Mutational analysis of an antibody Fv designed against ThiS

The target was the thiamine biosynthesis protein ThiS from Burkholderiales, with the sequence: MRVIVNQIAKEVSDGSTIDDVLLLIDAKPPFAVAINYEFVPKTRHAEEVLREGDEMEVISPVTGG

The starting Fv, with its heavy chain (HC) and light chain (LC) each numbered sequentially, was: VH: QVQLVQSGAEVKKPGSSVKVSCKASGGTIRKLVISWVRQAPGQGLEWMGWILRKLEMENYAQKFQGRVIITADESSNTAYMELNSLKSEDTAVYYCAKHNKELSPRLIKLDISALAIWGQGTMVTVSS VL: DIVLTQTPLSLPVSLGDQASISCRSSQSVVDSNGDDLLHWYLQKPGQSPKLLIYKASNRYSGVPDRFSGSGSGTDFTLKISRVEAEDLGVYFCSQLDSYGSITFGAGTKLELK

The two are predicted to dock like this:
């Protein structure tokens, strides 16, 4: 399935969680995650299953813009 | 405009703990990035850590990891810094400071810029 | 950890002088957008630090235009075109790394001759 991570399309296995995608992109703490513009607490990352076309933001202290 | 007001001076014995408060007004502590910075007498500035309650994000300086706990209480609009196992070298003025944060859900970064607003400081003296 | 080295540690001046303070980092402080995450503060005697310059060259609100910041990468300079009595105190540089950690330089004391 296709998901959008920080505005970049990624192909991931069906049933992938937030944690699976964080591992794929080698995300470095500290970070926060939002799915479709809604904050997802860290306690949910292991169980939150992504859907086709989900927009995932990995928010970090480093600035961009 | 945000203002930060800190708790009063404290005198502590070695081995004890201190918890300094930092009350915000003109803004919501949940949405602020708050750092704690200390300054020993006649010395420079030393960053201890920051918290952003809204996103459940925090970061601690390696030197203080395991001794400092930074929290924020939304109901009192107050941030706290607790320093445990005090030693004489922990004698310092402790500041809270608000980052010049710009949060955008469409950007992939939290813009934690400089420390824009500072509290008045809290003197903590650790002596026998 | 990134080390910030300020020079000089003490800068004696007369009022009306130009003053220049250097901050050098052990590593580049440039983020992925090309922004230098290097900031300058003034701490006047008996006061909390106050922000002067952020991201190398941007004056914070209310900071007089006699203050200017310059430099990139590892070498940064704060200049005061004409020192006034209210400018006396200790100047600190700081950096924010990609993990959100902060370090400060040791400070430069701007004082009257």
């Amino acid at each position: 399935m296709r998901v959008i991570v920080n505005q970049i399309a990624k192909e991931v296995s069906d049933g992938s969680t937030i944690d699976d995608v964080l591992l794929l992109i080698d995300a470095k703490p500290p970070f926060a995650v939002a799915i479709n513009y809604e904050f997802v607490p860290k306690t949910r990352h292991a169980e939150e299953v992504l859907r086709e076309g989900d927009e995932m933001e990995v928010i970090s202290p480093v600035t961009g813009g | 405009q945000v203002q930060l007001v800190q708790s009063g001076a404290e005198v502590k014995k070695p081995g004890s703990s201190v918890k300094v408060s930092c009350k915000a007004s003109g803004g919501t502590i949940r949405k602020l990035v708050i750092s704690w910075v200390r300054q020993a007498p006649g010395q420079g500035l030393e960053w201890m850590g920051w918290i952003l309650r809204k996103l459940e994000m925090e970061n601690y300086a390696q030197k203080f990891q395991g001794r400092v706990i930074i929290t924020a209480d939304e109901s009192s609009n107050t941030a706290y810094m607790e320093l445990n196992s005090l030693k004489s070298e922990d004698t310092a003025v402790y500041y809270c400071a608000k980052h010049n944060k710009e949060l955008s859900p469409r950007l992939i970064k939290l813009d934690i810029s400089a420390l824009a607003i500072w509290g008045q400081g809290t003197m903590v003296t650790v002596s026998s | 950890d990134i080390v910030l080295t300020q020079t000089p540690l003490s800068l004696p001046v007369s009022l009306g002088d130009q003053a220049s303070i250097s901050c050098r980092s052990s590593q580049s402080v440039v983020d992925s957008n090309g922004d230098d995450l290097l900031h300058w503060y003034l701490q006047k005697p008996g006061q909390s630090p106050k922000l002067l310059i952020y991201k190398a060259s941007n004056r914070y609100s209310g900071v007089p235009d006699r203050f200017s910041g310059s430099g990139s990468g590892t070498d940064f300079t704060l200049k005061i075109s004409r020192v006034e009595a209210e400018d006396l105190g200790v100047y600190f540089c700081s950096q924010l790394d990609s993990y959100g950690s902060i370090t400060f330089g040791a400070g430069t004391k701007l004082e009257l001759k």

All structures and effects on binding described here were computed, and none was measured.

The first mutant, HC L55M, decreased predicted affinity. In CDR-H2 of the starting design, Leu55 lay against Ala32, Phe39 and Ile59 of the target, whereas methionine reached only Ala32. New hydrogen bonds from HC Glu56 and LC Ser32 to the target backbone did not compensate. The branched leucine probably fitted this hydrophobic patch better than a flexible, linear side chain did, and the starting sequence remained the working design.

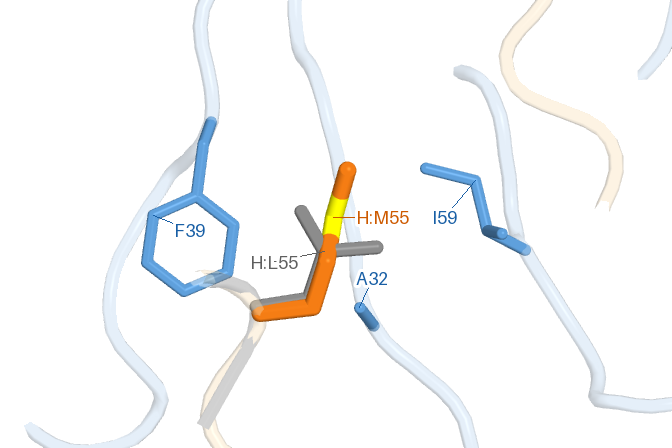
HC L55M beside target Ala32, Phe39 and Ile59, with the old side chain in gray, the new one in orange and target residues in blue. Dashes in these pictures mark polar contacts in a single prediction; some don't hold up in repeat predictions, and the text doesn't count them.

HC I108L, in CDR-H3, left predicted affinity essentially unchanged. Isoleucine and leucine each only grazed target Ile59, so exchanging the isomers altered little locally. HC Glu56 gained hydrogen bonding to target Lys42 without evident benefit, and the mutation was not kept.

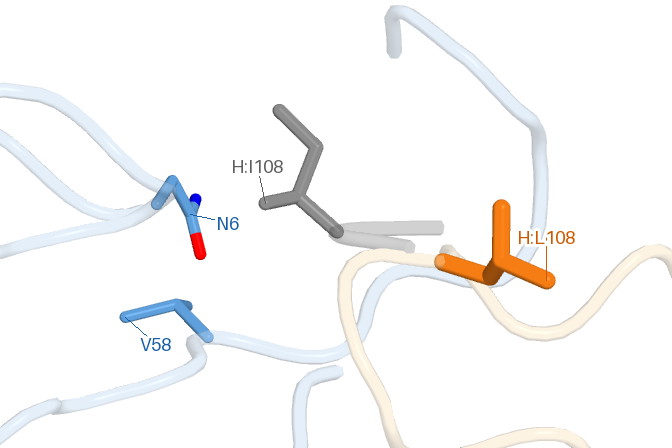
HC I108L with target Asn6 and Val58.

A polar residue at the same position, HC I108Q, also had no appreciable effect on predicted affinity. Glutamine rested against target Tyr37 in place of the marginal contact with Ile59. This tolerance suggested that the site did not depend on hydrophobic burial. Ile108 stayed in the working design.

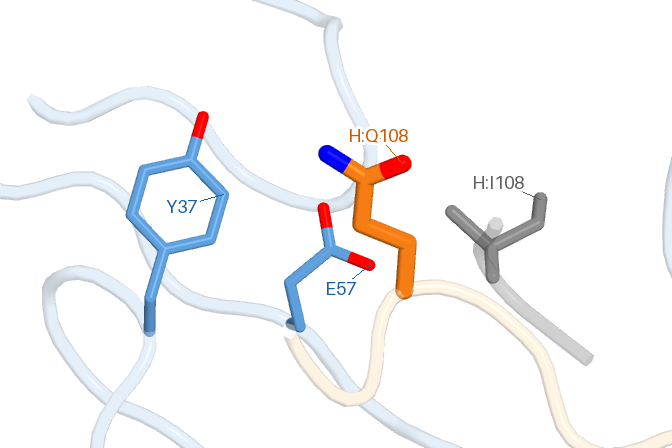
HC I108Q with target Tyr37 and Glu57, the old binder superimposed on the new pose.

Predicted affinity fell with HC M57F in CDR-H2. Phenylalanine met the same target residues as methionine, namely Pro30, Phe31, Ala32 and Pro61, but HC Trp50 lost its contact with Pro30. A rigid ring may have been harder to accommodate beside the tryptophan than the pliable methionine, which was retained.

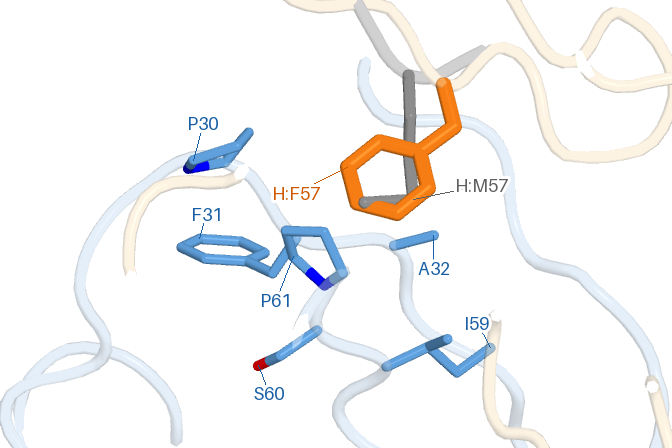
HC M57F among target Pro30, Phe31, Ala32, Ile59, Ser60 and Pro61.

The CDR-L3 mutation LC L96I increased predicted affinity. Leu96 had made no consistent contact with the target, while isoleucine settled against Val62 in the target's C-terminal tail. Moving the branch closer to the backbone apparently placed nonpolar surface where the valine could use it. This mutant became the working design.

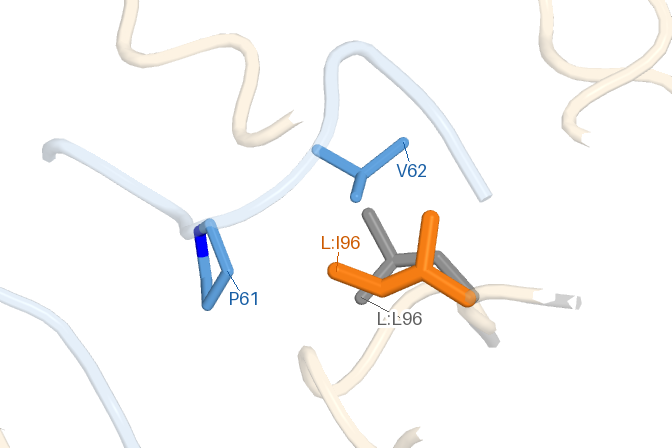
LC L96I with target Pro61 and Val62.

The double mutant HC K109S + LC S98H was predicted to bind about as well as the working design. In CDR-H3, Lys109 had brushed target Thr63, and serine brushed Ile59 and Thr63. In CDR-L3, His98 remained as loosely associated with target Pro61 and Val62 as the serine it replaced. HC Leu110 gained a contact with target Pro61, but neither new side chain engaged firmly, and neither was carried forward.

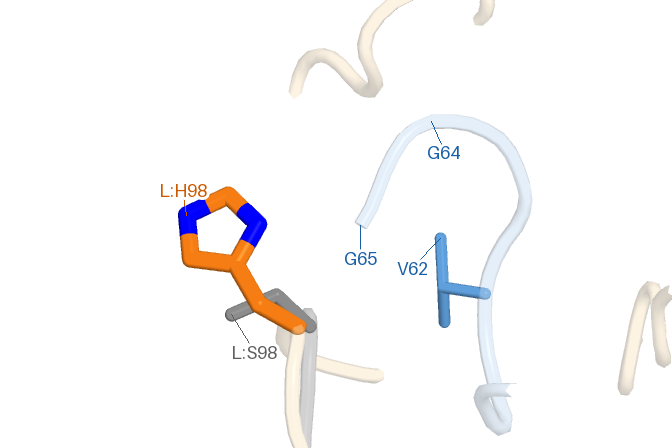
LC S98H, from the double mutant, with target Val62, Gly64 and Gly65.

With HC L107I, predicted affinity again held steady. The faint contacts of this CDR-H3 leucine with target Glu57 and Ile59 disappeared, and the adjacent HC Arg106 lost both its hydrogen bond and its packing with target Tyr37. These interactions therefore seemed to contribute little in this background. The mutation was set aside.

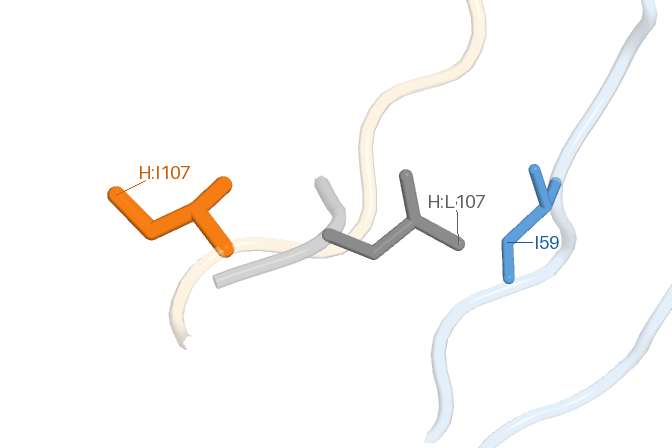
HC L107I with target Ile59.

HC L55Y lowered predicted affinity. Tyrosine preserved the contacts of leucine with target Ala32 and Phe39, but not with Ile59. Elsewhere, HC Arg106 parted from target Tyr37, and LC Ile96 from target Val62. The larger ring may have shifted the way the Fv sat on the target. With both methionine and tyrosine disfavored, the site appeared to select for the shape of leucine, which was kept.

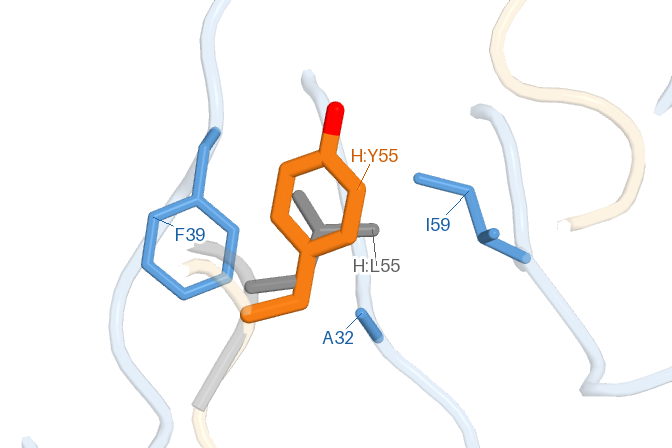
HC L55Y with target Ala32, Phe39 and Ile59.

A decrease in predicted affinity also followed HC E58L, in CDR-H2. Glutamate and leucine both lay at the very edge of contact with target Pro30, so the contacts did not explain the result. Placing a hydrophobic group at a probably exposed position may have been unfavorable. The working design kept Glu58.

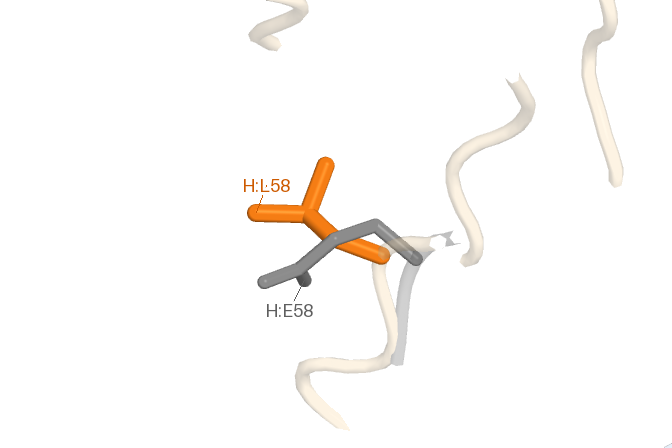
HC E58L, with no target residue close enough to be drawn.

Combining HC E56D + HC R106F reduced predicted affinity. In CDR-H2, Glu56 had spanned target Phe39 and Pro41, and the shorter aspartate reached only Phe39. In CDR-H3, Arg106 had lain against target Tyr37 and hydrogen-bonded to it, whereas phenylalanine had no side-chain donor and scarcely met the ring. Either change could have been responsible, and both were discarded.

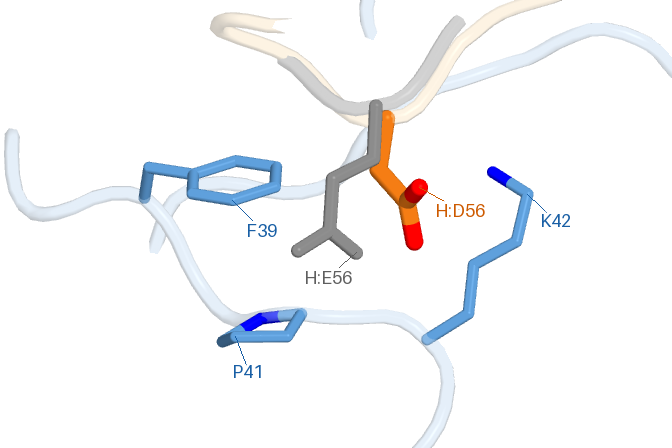
HC E56D, from the double mutant, with target Phe39, Pro41 and Lys42.

HC D111P caused a large decrease in predicted affinity. Asp111, in CDR-H3, had formed hydrogen bonds with target Thr63, including its backbone. Proline made no lasting contact, and LC Ile96 also lost hold of target Val62. Because proline lacks both the carboxylate and the backbone NH, and restricts loop conformation, it probably removed an anchor for the target's tail and may have distorted the loop as well. Asp111 was retained.

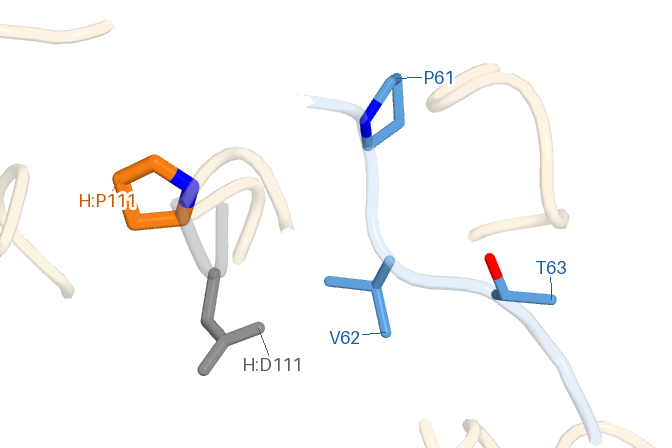
HC D111P with target Pro61, Val62 and Thr63.

Predicted affinity rose with HC K54L, in CDR-H2. Lysine and leucine were each only in slight contact with target Phe39, so direct packing did not account for the gain. HC Leu110 came to rest on target Pro61, although this contact had also appeared in HC K109S + LC S98H without benefit. An indirect effect of removing the charge was possible but unproven. Leu54 joined LC Ile96 in the working design.

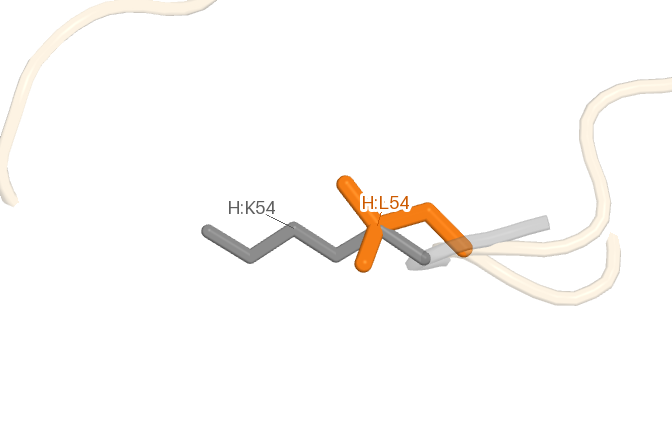
HC K54L, which has no target residue near enough to be shown.

For HC E58D + HC R106G, predicted affinity decreased. Aspartate, like Glu58, hardly reached target Pro30. Glycine gave up the packing of Arg106 on target Tyr37, and HC Glu56 lost its hydrogen bond to the backbone of target Lys42. Glycine may also have loosened CDR-H3, but the effects of the two mutations could not be separated. The pair was rejected.

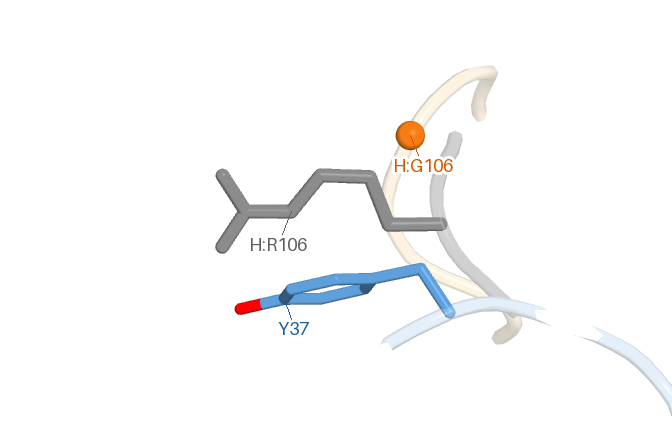
HC R106G, from the double mutant, with target Tyr37.

The mutant HC I108T + LC S98H increased predicted affinity and became the working design. Threonine lay against target Glu57, as Ile108 did by this stage. The larger change was in CDR-L3, where Ser98 had only skirted target Ser60, Pro61 and Val62. His98 hydrogen-bonded to target Ser60 and to the backbone of Val62 and Gly65, paired its own main chain with that of Val62, and lay against Gly65. An imidazole, which can both donate and accept hydrogen bonds, is well suited to such exposed backbone. However, the same histidine had formed none of these bonds alongside HC K109S, before HC K54L was adopted. Its role thus appeared to depend on context, and the gain could not be assigned to either mutation alone.

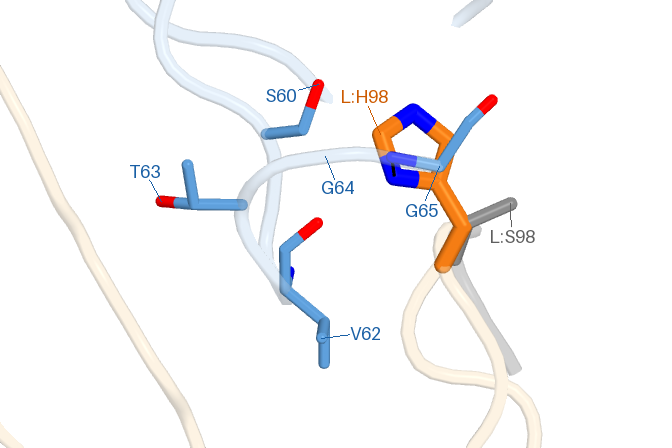
LC S98H, from the double mutant, with target Ser60, Val62, Thr63, Gly64 and Gly65.

LC I96M decreased predicted affinity and was not adopted. Methionine still contacted target Val62, but LC His98 lost its hydrogen bonds to the backbone of that residue, and HC Asp111 lost its bond to the backbone of target Thr63. Contact with the valine was evidently insufficient in itself. The compact, β-branched isoleucine probably held the tail in a position that suited the surrounding polar groups.

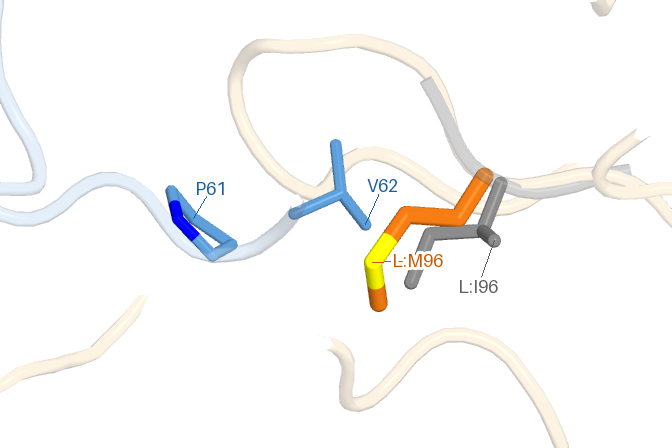
LC I96M with target Pro61 and Val62.

The best design overall carried HC K54L + HC I108T + LC L96I + LC S98H. Its predicted affinity was far higher than that of the starting Fv, and its interface was modelled with confidence. Its sequence was: VH: QVQLVQSGAEVKKPGSSVKVSCKASGGTIRKLVISWVRQAPGQGLEWMGWILRLLEMENYAQKFQGRVIITADESSNTAYMELNSLKSEDTAVYYCAKHNKELSPRLTKLDISALAIWGQGTMVTVSS VL: DIVLTQTPLSLPVSLGDQASISCRSSQSVVDSNGDDLLHWYLQKPGQSPKLLIYKASNRYSGVPDRFSGSGSGTDFTLKISRVEAEDLGVYFCSQIDHYGSITFGAGTKLELK

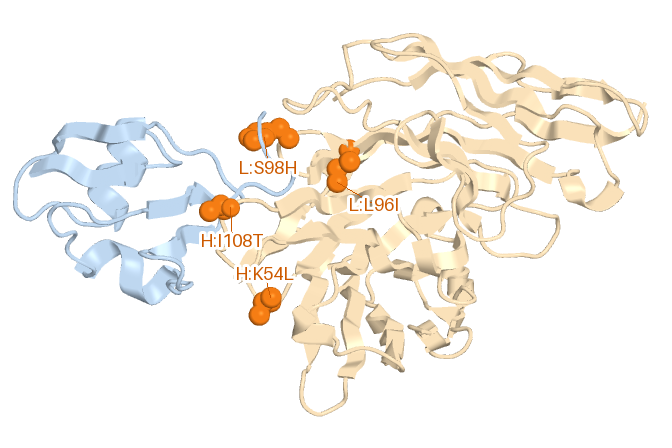
The final complex, with the target in pale blue, the binder in pale orange and the side chains that differ from the start as orange spheres.

Taken together, the predictions favored a binder that covered a hydrophobic patch on ThiS and secured its C-terminal tail. On the patch, the branched HC Leu55 suited target Ala32 and Phe39, and the flexible HC Met57 suited target Pro30, Phe31, Ala32 and Pro61. Along the tail, HC Trp50, Leu110 and Ile112 surrounded target Pro61, and the β-branched LC Ile96 was preferred against target Val62. The rest of the tail, from target Ser60 to Gly65, called for hydrogen-bonding partners, largely for its backbone. These came from HC Asp111, LC His98, LC Ser32 and the CDR-H3 main chain.

At the margins, HC position 108 accepted both polar and aliphatic residues, and leucine was favored over lysine at HC position 54 for reasons that remained unclear. HC Glu56 and Arg106 were best left in place, although they were replaced only in double mutants. The predictions argued against aromatic residues at HC positions 55 and 57, methionine at HC position 55 or LC position 96, leucine at HC position 58 and, most strongly, proline in place of HC Asp111.